# Designing an antibody against the copper chaperone CopZ

The target is the copper chaperone CopZ from Pedobacter cryoconitis: MKMLGLEISNLKDGYCISTVTLSVLNTPGAYLIAVLPGIMVISYEPLLTSVEKIMRAVTRLGYKIKKIVQ

The starting antibody Fv, with heavy and light chains each numbered sequentially: VH: EVKLVESGGGLVKPGGSLKLSCAASGFTIGRHVMSWVRQTADKRLEWVASIGIPGSTAYSGSVKGRFTISRDIARNILYLQMSSLRSEDTAMYYCARDSILKFGMDYWGQGTLVTVSA VL: DVVVTQTPLSLPVSLGDQASISCRSSQSLDDKYDPEGLEWYLQKPGQSPKLLIYKVSDRASGVPDRFSGSGSGTDFTLKISRVEAEDLGVYYCFQFNFPNSTFGGGTKLEIK

The two are predicted to dock like this:
């Protein structure tokens, strides 16, 4: 299990947070640790998924990732 | 029941402008990626534009700078403002909804015809 | 930008035949682009397009199991194991990628 922090622009209200949350949870091997305004902390299994796949689950909805922290 | 109804198509001269509407019911358009897709007489489909959940926009190269996708979330209407129209823009214009949980454009409207002719 | 190319453009079949449609992307979908954004659509005569397959191989709701999708990298295939009259129409592959998406040119499935 590895940890991933994402700083996401336009992730301000509960509606935006819930849609991104659903997309990330639909990624096998990814688990949400914390969700705050503009920030997601994700635990993931490298055998099942990757940083790139998790990032695409966010960006495919039209959100922009400002910063990646590992 | 999810339903999408396009309107605003018609005959327009080259260089003209036209604004298409897509009235949505049975869901909230602000919770989905929404797209315009057009179909020419030869049956080719072309993705035209999309608007993301946060309001970000994307355009095909053939329409970038000429078309603007927008939405009115309160009225649940998707728009396509078309300017500097060309004969190659002649097509049936569909609006489509992308599914959050299952990928893909799972609901399409019936289309509205745009004809660009001198 | 990614371009997807379908072959064949026309596919005449007899009812009960197996049909196979190819979609090839100009760049591998495994790296920069969304590999799970490869979809297949069917447009029957007089209707709007309908989603058949998403995520390369997952069938949309109500789609019979005689439809199967497969592929990776640059090469993707839609198969119909036993063609029925209701399957006739034009098939499109689609590569979803926010901010740039593209359709294949279409394959008309028609009776010999």
């Amino acid at each position: 299990m590895k940890m991933l922090g994402l700083e996401i622009s336009n992730l301000k209200d509960g509606y935006c947070i819930s849609t991104v949350t659903l997309s990330v949870l639909n990624t096998p091997g990814a688990y949400l640790i914390a969700v705050l305004p503009g920030i997601m902390v994700i635990s993931y299994e490298p055998l099942l998924t990757s940083v790139e796949k998790i990032m695409r689950a966010v960006t495919r909805l039209g959100y922009k990732i400002k910063k990646i922290v590992q | 029941e999810v339903k999408l109804v396009e309107s605003g198509g018609g005959l327009v001269k080259p260089g003209g402008s036209l604004k298409l509407s897509c009235a949505a019911s049975g869901f909230t358009i602000g919770r989905h990626v929404m797209s315009w897709v057009r179909q020419t007489a030869d049956k080719r489909l072309e993705w035209v534009a999309s608007i993301g959940i946060p309001g970000s926009t994307a355009y095909s190269g053939s329409v970038k700078g000429r078309f603007t996708i927008s939405r009115d979330i309160a009225r649940n209407i998707l728009y396509l403002q078309m300017s500097s129209l060309r004969s190659e823009d002649t097509a049936m214009y569909y609006c489509a909804r992308d599914s959050i949980l299952k990928f893909g454009m799972d609901y399409w409207g019936q289309g509205t015809l745009v004809t660009v002719s001198a | 930008d990614v371009v997807v190319t379908q072959t064949p453009l026309s596919l005449p079949v007899s009812l009960g035949d197996q049909a196979s449609i190819s979609c090839r992307s100009s760049q591998s979908l495994d790296d920069k682009y969304d590999p799970e954004g490869l979809e297949w659509y069917l447009q029957k005569p007089g209707q709007s397009p309908k989603l058949l397959i998403y995520k390369v191989s997952d069938r949309a709701s109500g789609v019979p199991d005689r439809f199967s999708g497969s592929g990776s990298g640059t090469d993707f295939t839609l198969k119909i194991s036993r063609v029925e009259a209701e399957d006739l129409g034009v098939y499109y592959c689609f590569q979803f990628n926010f901010p740039n998406s593209t359709f294949g040119g279409g394959t008309k499935l028609e009776i010999k």

All structures here are computer models, and the binding outcomes drawn from them are predictions, not measurements.

## 1. Heavy 31 and light 33

Q: Heavy R31 lies against target Y15 and makes a backbone hydrogen bond with it, while light Y33 grazes target R56. What follows from R to K at heavy position 31 and Y to L at light position 33?

A: The pair is predicted to be neutral, so the starting design remains the baseline. Neither new residue keeps a stable contact, suggesting that the old side chains contribute little.

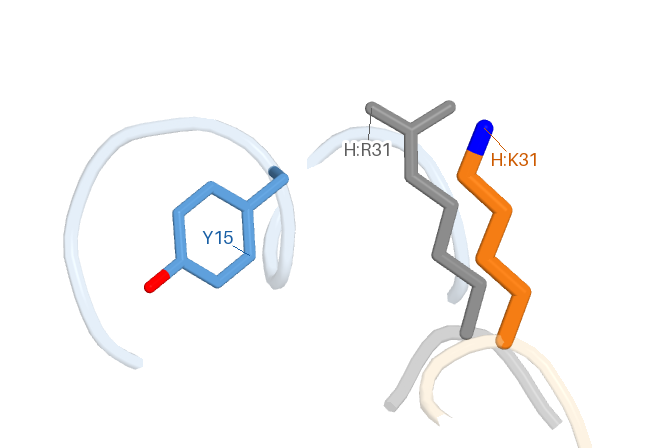
Heavy R to K at position 31 beside target Y15, with the old side chain gray, the new one orange and target residues blue. Only one of the repeated predictions is pictured each time, with dashes for its possible hydrogen bonds; a bond that most other predictions lack is treated as absent in the text.

## 2. Light 33 and 58

Q: Light Y33 only brushes target R56, and light D58 has no lasting contact. How do Y to P at position 33 and D to N at position 58 fare?

A: Predicted affinity increases, and this variant becomes the baseline. P33 nestles against target L48, T49 and K53, and light E36 also reaches K53. Proline may stiffen the loop into a fitting shape, though N58, still out of contact, could contribute.

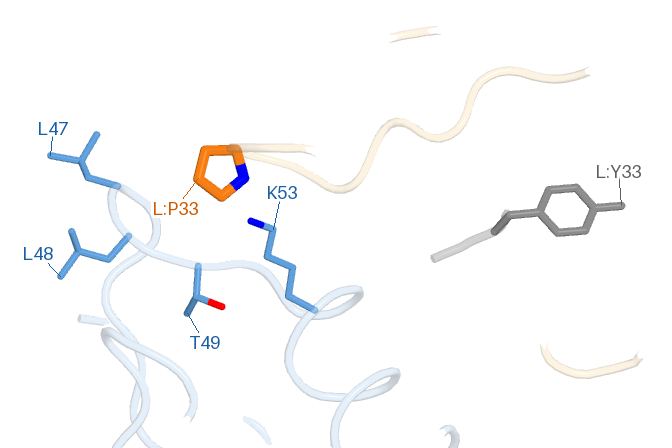
Light Y to P at position 33, with target L47, L48, T49 and K53.

## 3. Light 33 and 98

Q: Light P33 touches target L48, T49 and K53, and light F98 rests on target R60. What about P to A at position 33 and F to K at position 98?

A: The variant comes out behind in the prediction. A33 only skims K53, K98 loses contact, and several heavy-chain contacts disappear. Lost packing and a positive charge near R60 may both hurt.

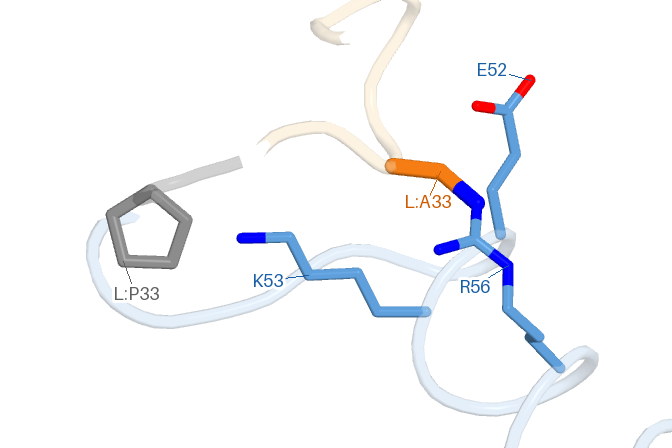
Light P to A at position 33, with target E52, K53 and R56.

## 4. Heavy 31 and light 32

Q: Heavy R31 contacts target Y15, and light K32 makes a backbone hydrogen bond with target S50. What happens with R to G at heavy position 31 and K to G at light position 32?

A: This is a predicted gain, and both glycines join the baseline. Heavy G31 keeps the Y15 bond. Light G32 just grazes S50 and K53, light D31 takes over the S50 bond, and light P33 leaves K53. Shedding two positive charges plausibly suits this basic surface.

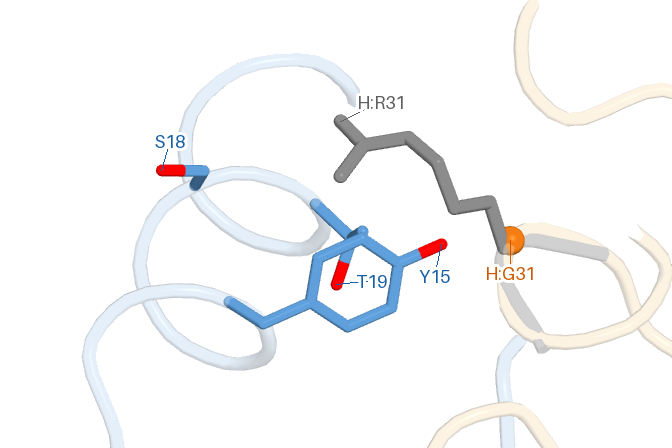
Heavy R to G at position 31, with target Y15, S18 and T19.

## 5. Heavy 104 and light 96

Q: Heavy G104 brushes target R60, and light F96 lies against it. What comes of G to P at heavy position 104 and F to Y at light position 96?

A: Predicted affinity decreases sharply. Both residues contact R60 much as before, heavy I100 gains target L61, and heavy P54 loses target N10. These shifts hardly explain the drop, though proline may strain the loop.

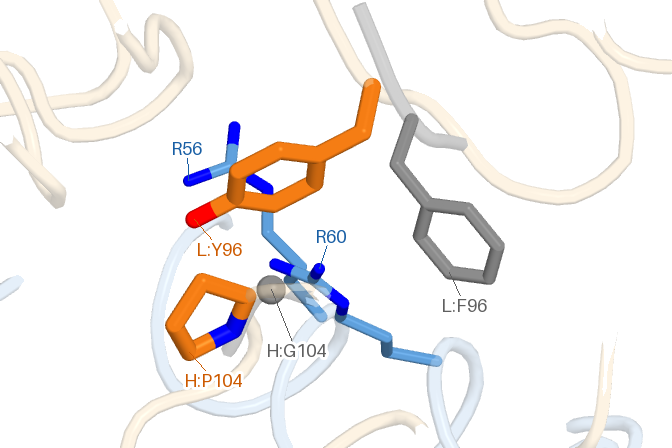
Light F to Y at position 96 and heavy G to P at position 104, with target R56 and R60.

## 6. Heavy 104 and light 35

Q: Heavy G104 and light P35 lightly touch target R60 and K53, respectively. How do G to Q at heavy position 104 and P to Q at light position 35 compare with the baseline?

A: They bring a large predicted loss. Q35 settles against K53, but Q104 makes no stable contact, and contacts with target N10, T49 and S50 vanish. Both replacements of G104 accompany steep losses, so a side chain may not fit there.

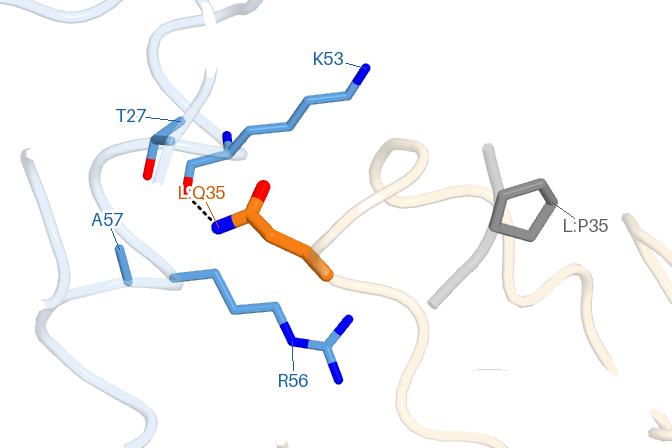
Light P to Q at position 35, with target T27, K53, R56 and A57.

## 7. Heavy 33 and 103

Q: Heavy V33 sits against target L61, and heavy F103 against target A57 and R60. What do V to Q at position 33 and F to Q at position 103 do?

A: The variant ranks far lower in the prediction. Both glutamines hydrogen-bond with R60, but light F98 loses R60 and target G62. The new bonds apparently cannot replace nonpolar packing.

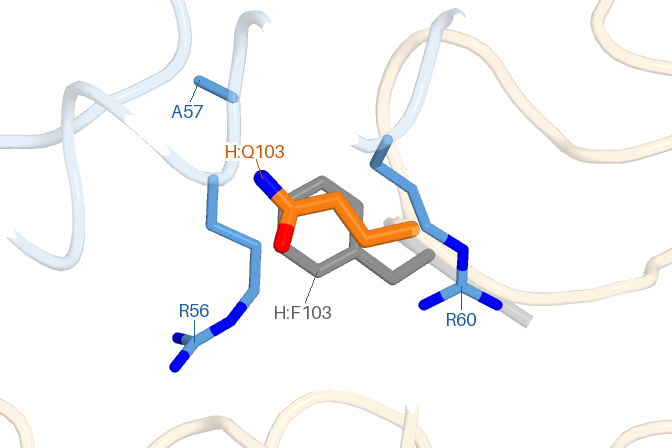
Heavy F to Q at position 103, with target R56, A57 and R60.

## 8. Heavy 54 and light 31

Q: Heavy P54 contacts target N10, G62 and Y63. Light D31 bonds with target S50, lies against K53 and forms a salt bridge with R56. Where do P to Q at heavy position 54 and D to Y at light position 31 lead?

A: They are predicted to be strongly deleterious. The model finds no reliable binding arrangement, so the cause is uncertain, although tyrosine cannot supply aspartate's charge.

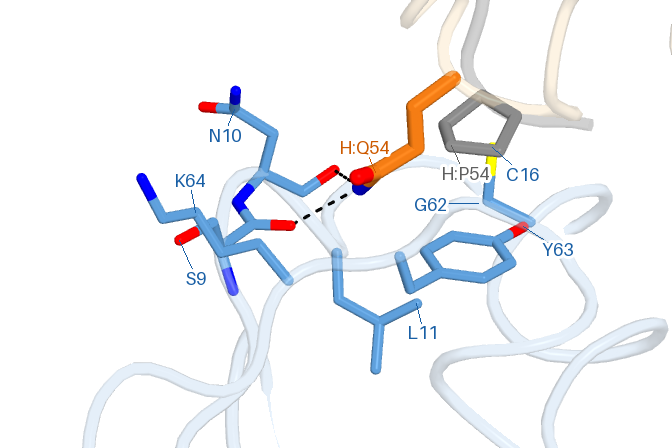
Heavy P to Q at position 54, with target residues including N10, G62 and Y63.

## 9. Light 31 and 32

Q: Light D31 engages target S50, K53 and R56, while light G32 skims S50 and K53. What about D to E at position 31 and G to E at position 32?

A: Predicted affinity decreases. Neither glutamate holds a contact. Negative charge alone seems insufficient, and aspartate's shorter reach or glycine's flexibility may matter.

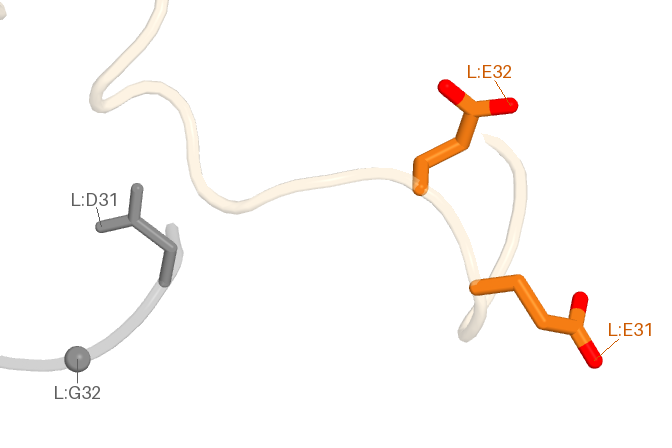
Light D to E at position 31 and G to E at position 32, with no target residue near enough to draw.

## 10. Heavy 103 and light 33

Q: Heavy F103 rests on target A57 and R60, and light P33 on target T49. How do F to D at heavy position 103 and P to E at light position 33 fare?

A: The variant comes out far behind in the prediction. D103 forms a salt bridge with R60, but E33 only brushes target K53, and light D31 loses its S50 bond and R56 salt bridge. The new charge pair probably cannot offset the lost ring and disturbed loop.

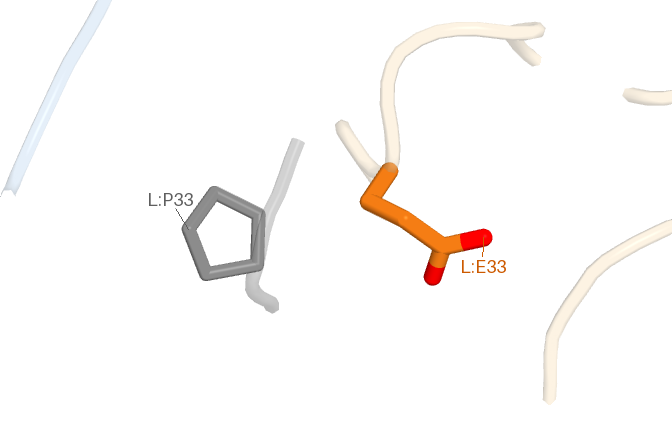
Light P to E at position 33, with no target residue close enough to show.

## 11. Heavy 98 and light 37

Q: Heavy D98 forms a salt bridge with target R60, and light G37 grazes target R56. What follows from D to Y at heavy position 98 and G to Y at light position 37?

A: A large predicted loss follows, with no dependable model of the complex. The missing charge or crowding by the rings could be responsible.

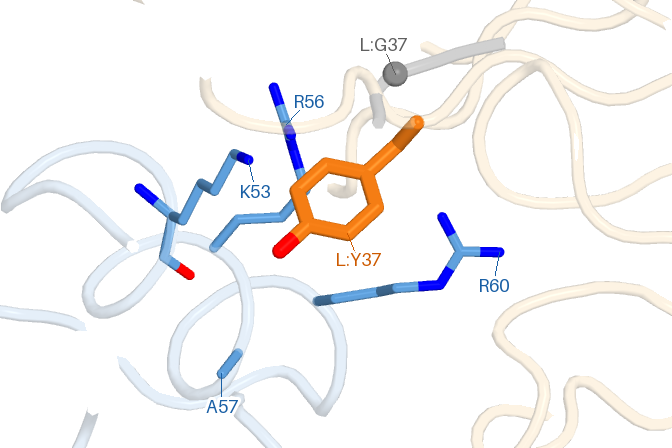
Light G to Y at position 37, with target K53, R56, A57 and R60.

## 12. Light 31 and 98

Q: Light D31 contacts target S50, K53 and R56, and light F98 covers target R60 and G62. What happens with D to F at position 31 and F to A at position 98?

A: The variant ranks lower in the prediction. F31 lies against K53 and R56 without aspartate's polar bonds, and A98 merely skims R56. Light E36 and E39 lose their salt bridges to K53 and R60, and new bonds elsewhere apparently fail to compensate.

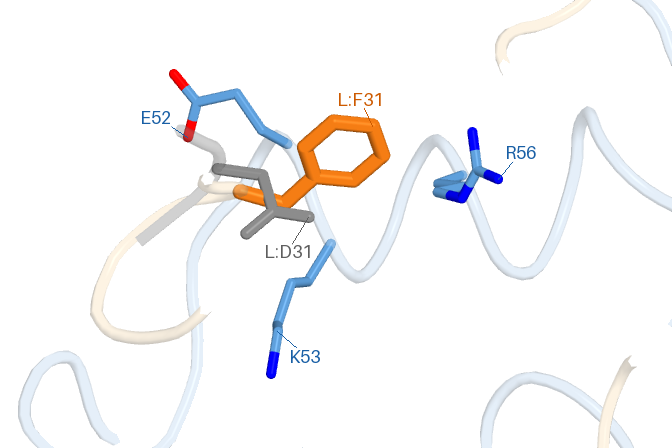
Light D to F at position 31, with target E52, K53 and R56.

## 13. Heavy 101 and light 33

Q: Heavy L101 touches target L22 and N26, making a backbone hydrogen bond with N26, and light P33 touches target T49. What comes of L to N at heavy position 101 and P to S at light position 33?

A: Predicted affinity decreases steeply. Both new residues only graze the target, and light D31 and D34 lose hydrogen bonds to target S50 and K53. Small polar side chains may suit these packing sites poorly.

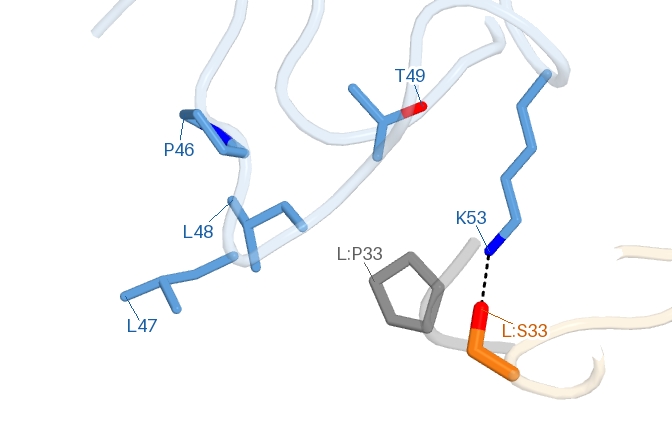
Light P to S at position 33, with target P46, L47, L48, T49 and K53.

## 14. Heavy 53 and light 33

Q: Heavy I53 fits among target T19, L61 and Y63, with a backbone-to-backbone bond to L61. Light P33 meets target T49. What do I to F at heavy position 53 and P to A at light position 33 do?

A: They are predicted to be highly deleterious, and no convincing complex emerges. Phenylalanine may overfill the site, though losing proline could also matter.

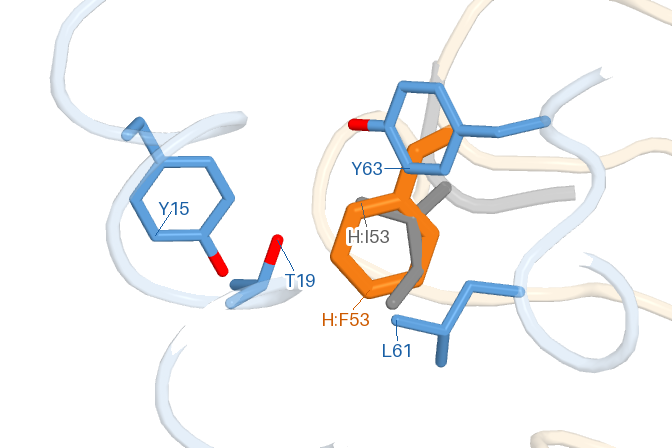
Heavy I to F at position 53, with target Y15, T19, L61 and Y63.

## 15. Heavy 103 and light 33

Q: Heavy F103 lies on target A57 and R60, and light P33 on target T49. What about F to W at heavy position 103 and P to Y at light position 33?

A: The pair comes out behind in the prediction. W103 retains R60, and both rings reach target R56, but light D31 loses its S50 bond and R56 salt bridge. The rings may displace that aspartate.

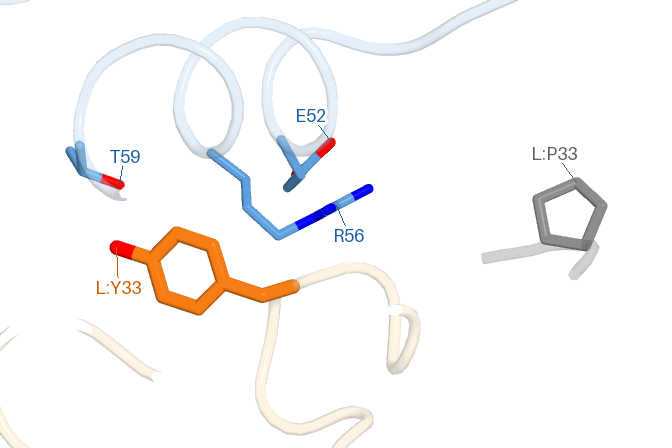
Light P to Y at position 33, with target E52, R56 and T59.

## 16. Heavy 98 and light 33

Q: Heavy D98 pairs with the charge of target R60, and light P33 contacts target T49. Where do D to Q at heavy position 98 and P to E at light position 33 lead?

A: The variant ranks much lower in the prediction. Q98 only brushes R60, E33 loses contact, and light D31 and D34 lose hydrogen bonds. Both the missing salt bridge and a looser light loop may contribute.

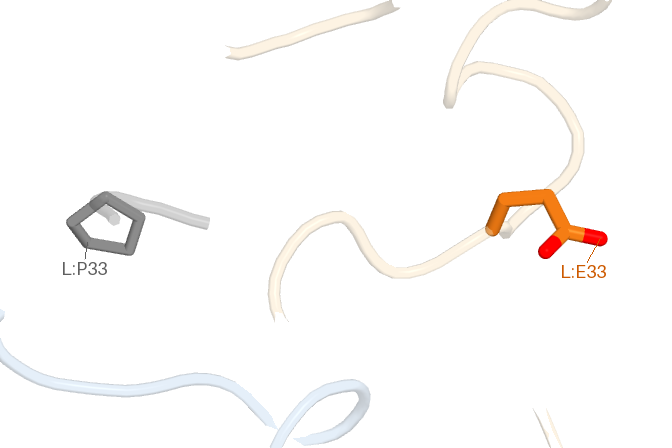
Light P to E at position 33, with no target residue within drawing range.

## 17. Light 97 and 99

Q: Neither light N97 nor light P99 has a lasting target contact. How do N to D at position 97 and P to E at position 99 fare?

A: They are predicted to be beneficial and enter the baseline. D97 stays out of contact, and E99 just grazes target K64. Direct contacts explain little, but longer-range attraction to the basic surface may help.

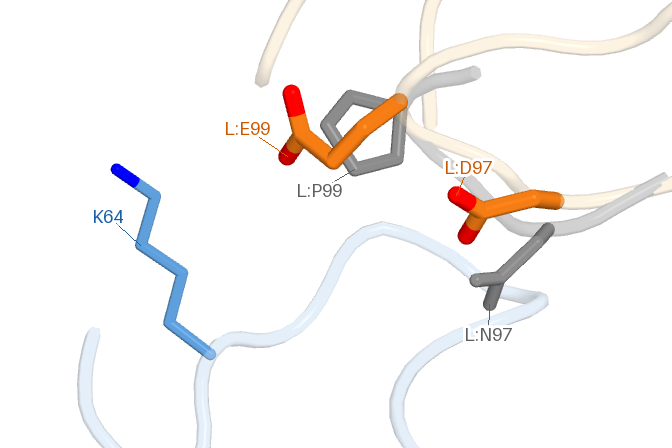
Light N to D at position 97 and P to E at position 99, with target K64.

## 18. Heavy 33 and light 34

Q: Heavy V33 rests on target L61, and light D34 makes a backbone hydrogen bond with target K53. What follows from V to I at heavy position 33 and D to L at light position 34?

A: The result is a large predicted loss. I33 keeps L61, but L34 only skims target R56, and contacts with target N10, N26 and K53 are lost. Extra bulk or the missing negative charge may unsettle the fit.

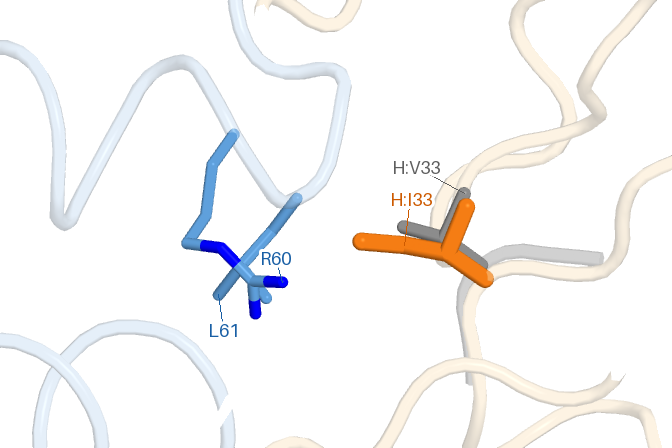
Heavy V to I at position 33, with target R60 and L61.

## The final design

Variant 17 is the best overall, ranking far above the start in the prediction, with a confidently modeled interface. It carries heavy G31 and light G32, P33, N58, D97 and E99.

Its sequence is: VH: EVKLVESGGGLVKPGGSLKLSCAASGFTIGGHVMSWVRQTADKRLEWVASIGIPGSTAYSGSVKGRFTISRDIARNILYLQMSSLRSEDTAMYYCARDSILKFGMDYWGQGTLVTVSA VL: DVVVTQTPLSLPVSLGDQASISCRSSQSLDDGPDPEGLEWYLQKPGQSPKLLIYKVSNRASGVPDRFSGSGSGTDFTLKISRVEAEDLGVYYCFQFDFENSTFGGGTKLEIK

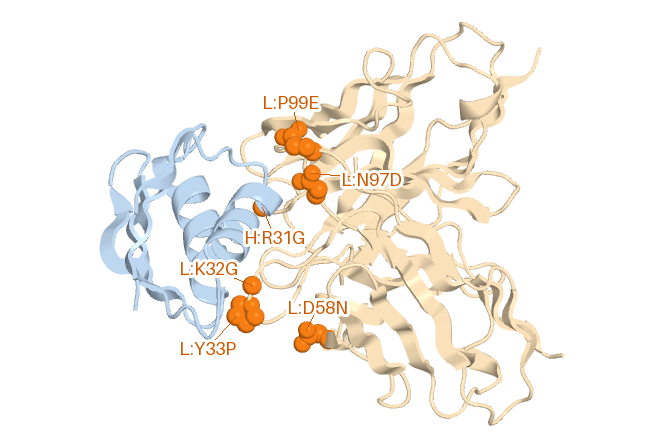
The final complex, with the target pale blue, the binder pale orange and side chains that differ from the start as orange spheres.

## What CopZ wants from a binder

Every variant pairs two changes, so single-position preferences are inferences. The predictions favor acidic partners for the target's basic helix: light D31 for K53 and R56, light E36 for K53, and heavy D98 and light E39 for R60. They also favor phenylalanines around R60, at heavy 103 and light 96 and 98.

Compact nonpolar residues suit the neighboring surface, with heavy V33 and I53 at target L61 and heavy P54 at target G62 and Y63. Heavy G31 and L101 hold target Y15 and N26 through backbone bonds. Light P33 fits against target L48 and T49, apparently positioning light D31 and D34.

The predictions discourage adding positive charge, trading packing residues for polar ones, enlarging heavy V33 or I53, and replacing glycine at heavy 104 or light 37. Extra negative charge looks useful at the edge of the interface, provided the existing loop contacts survive.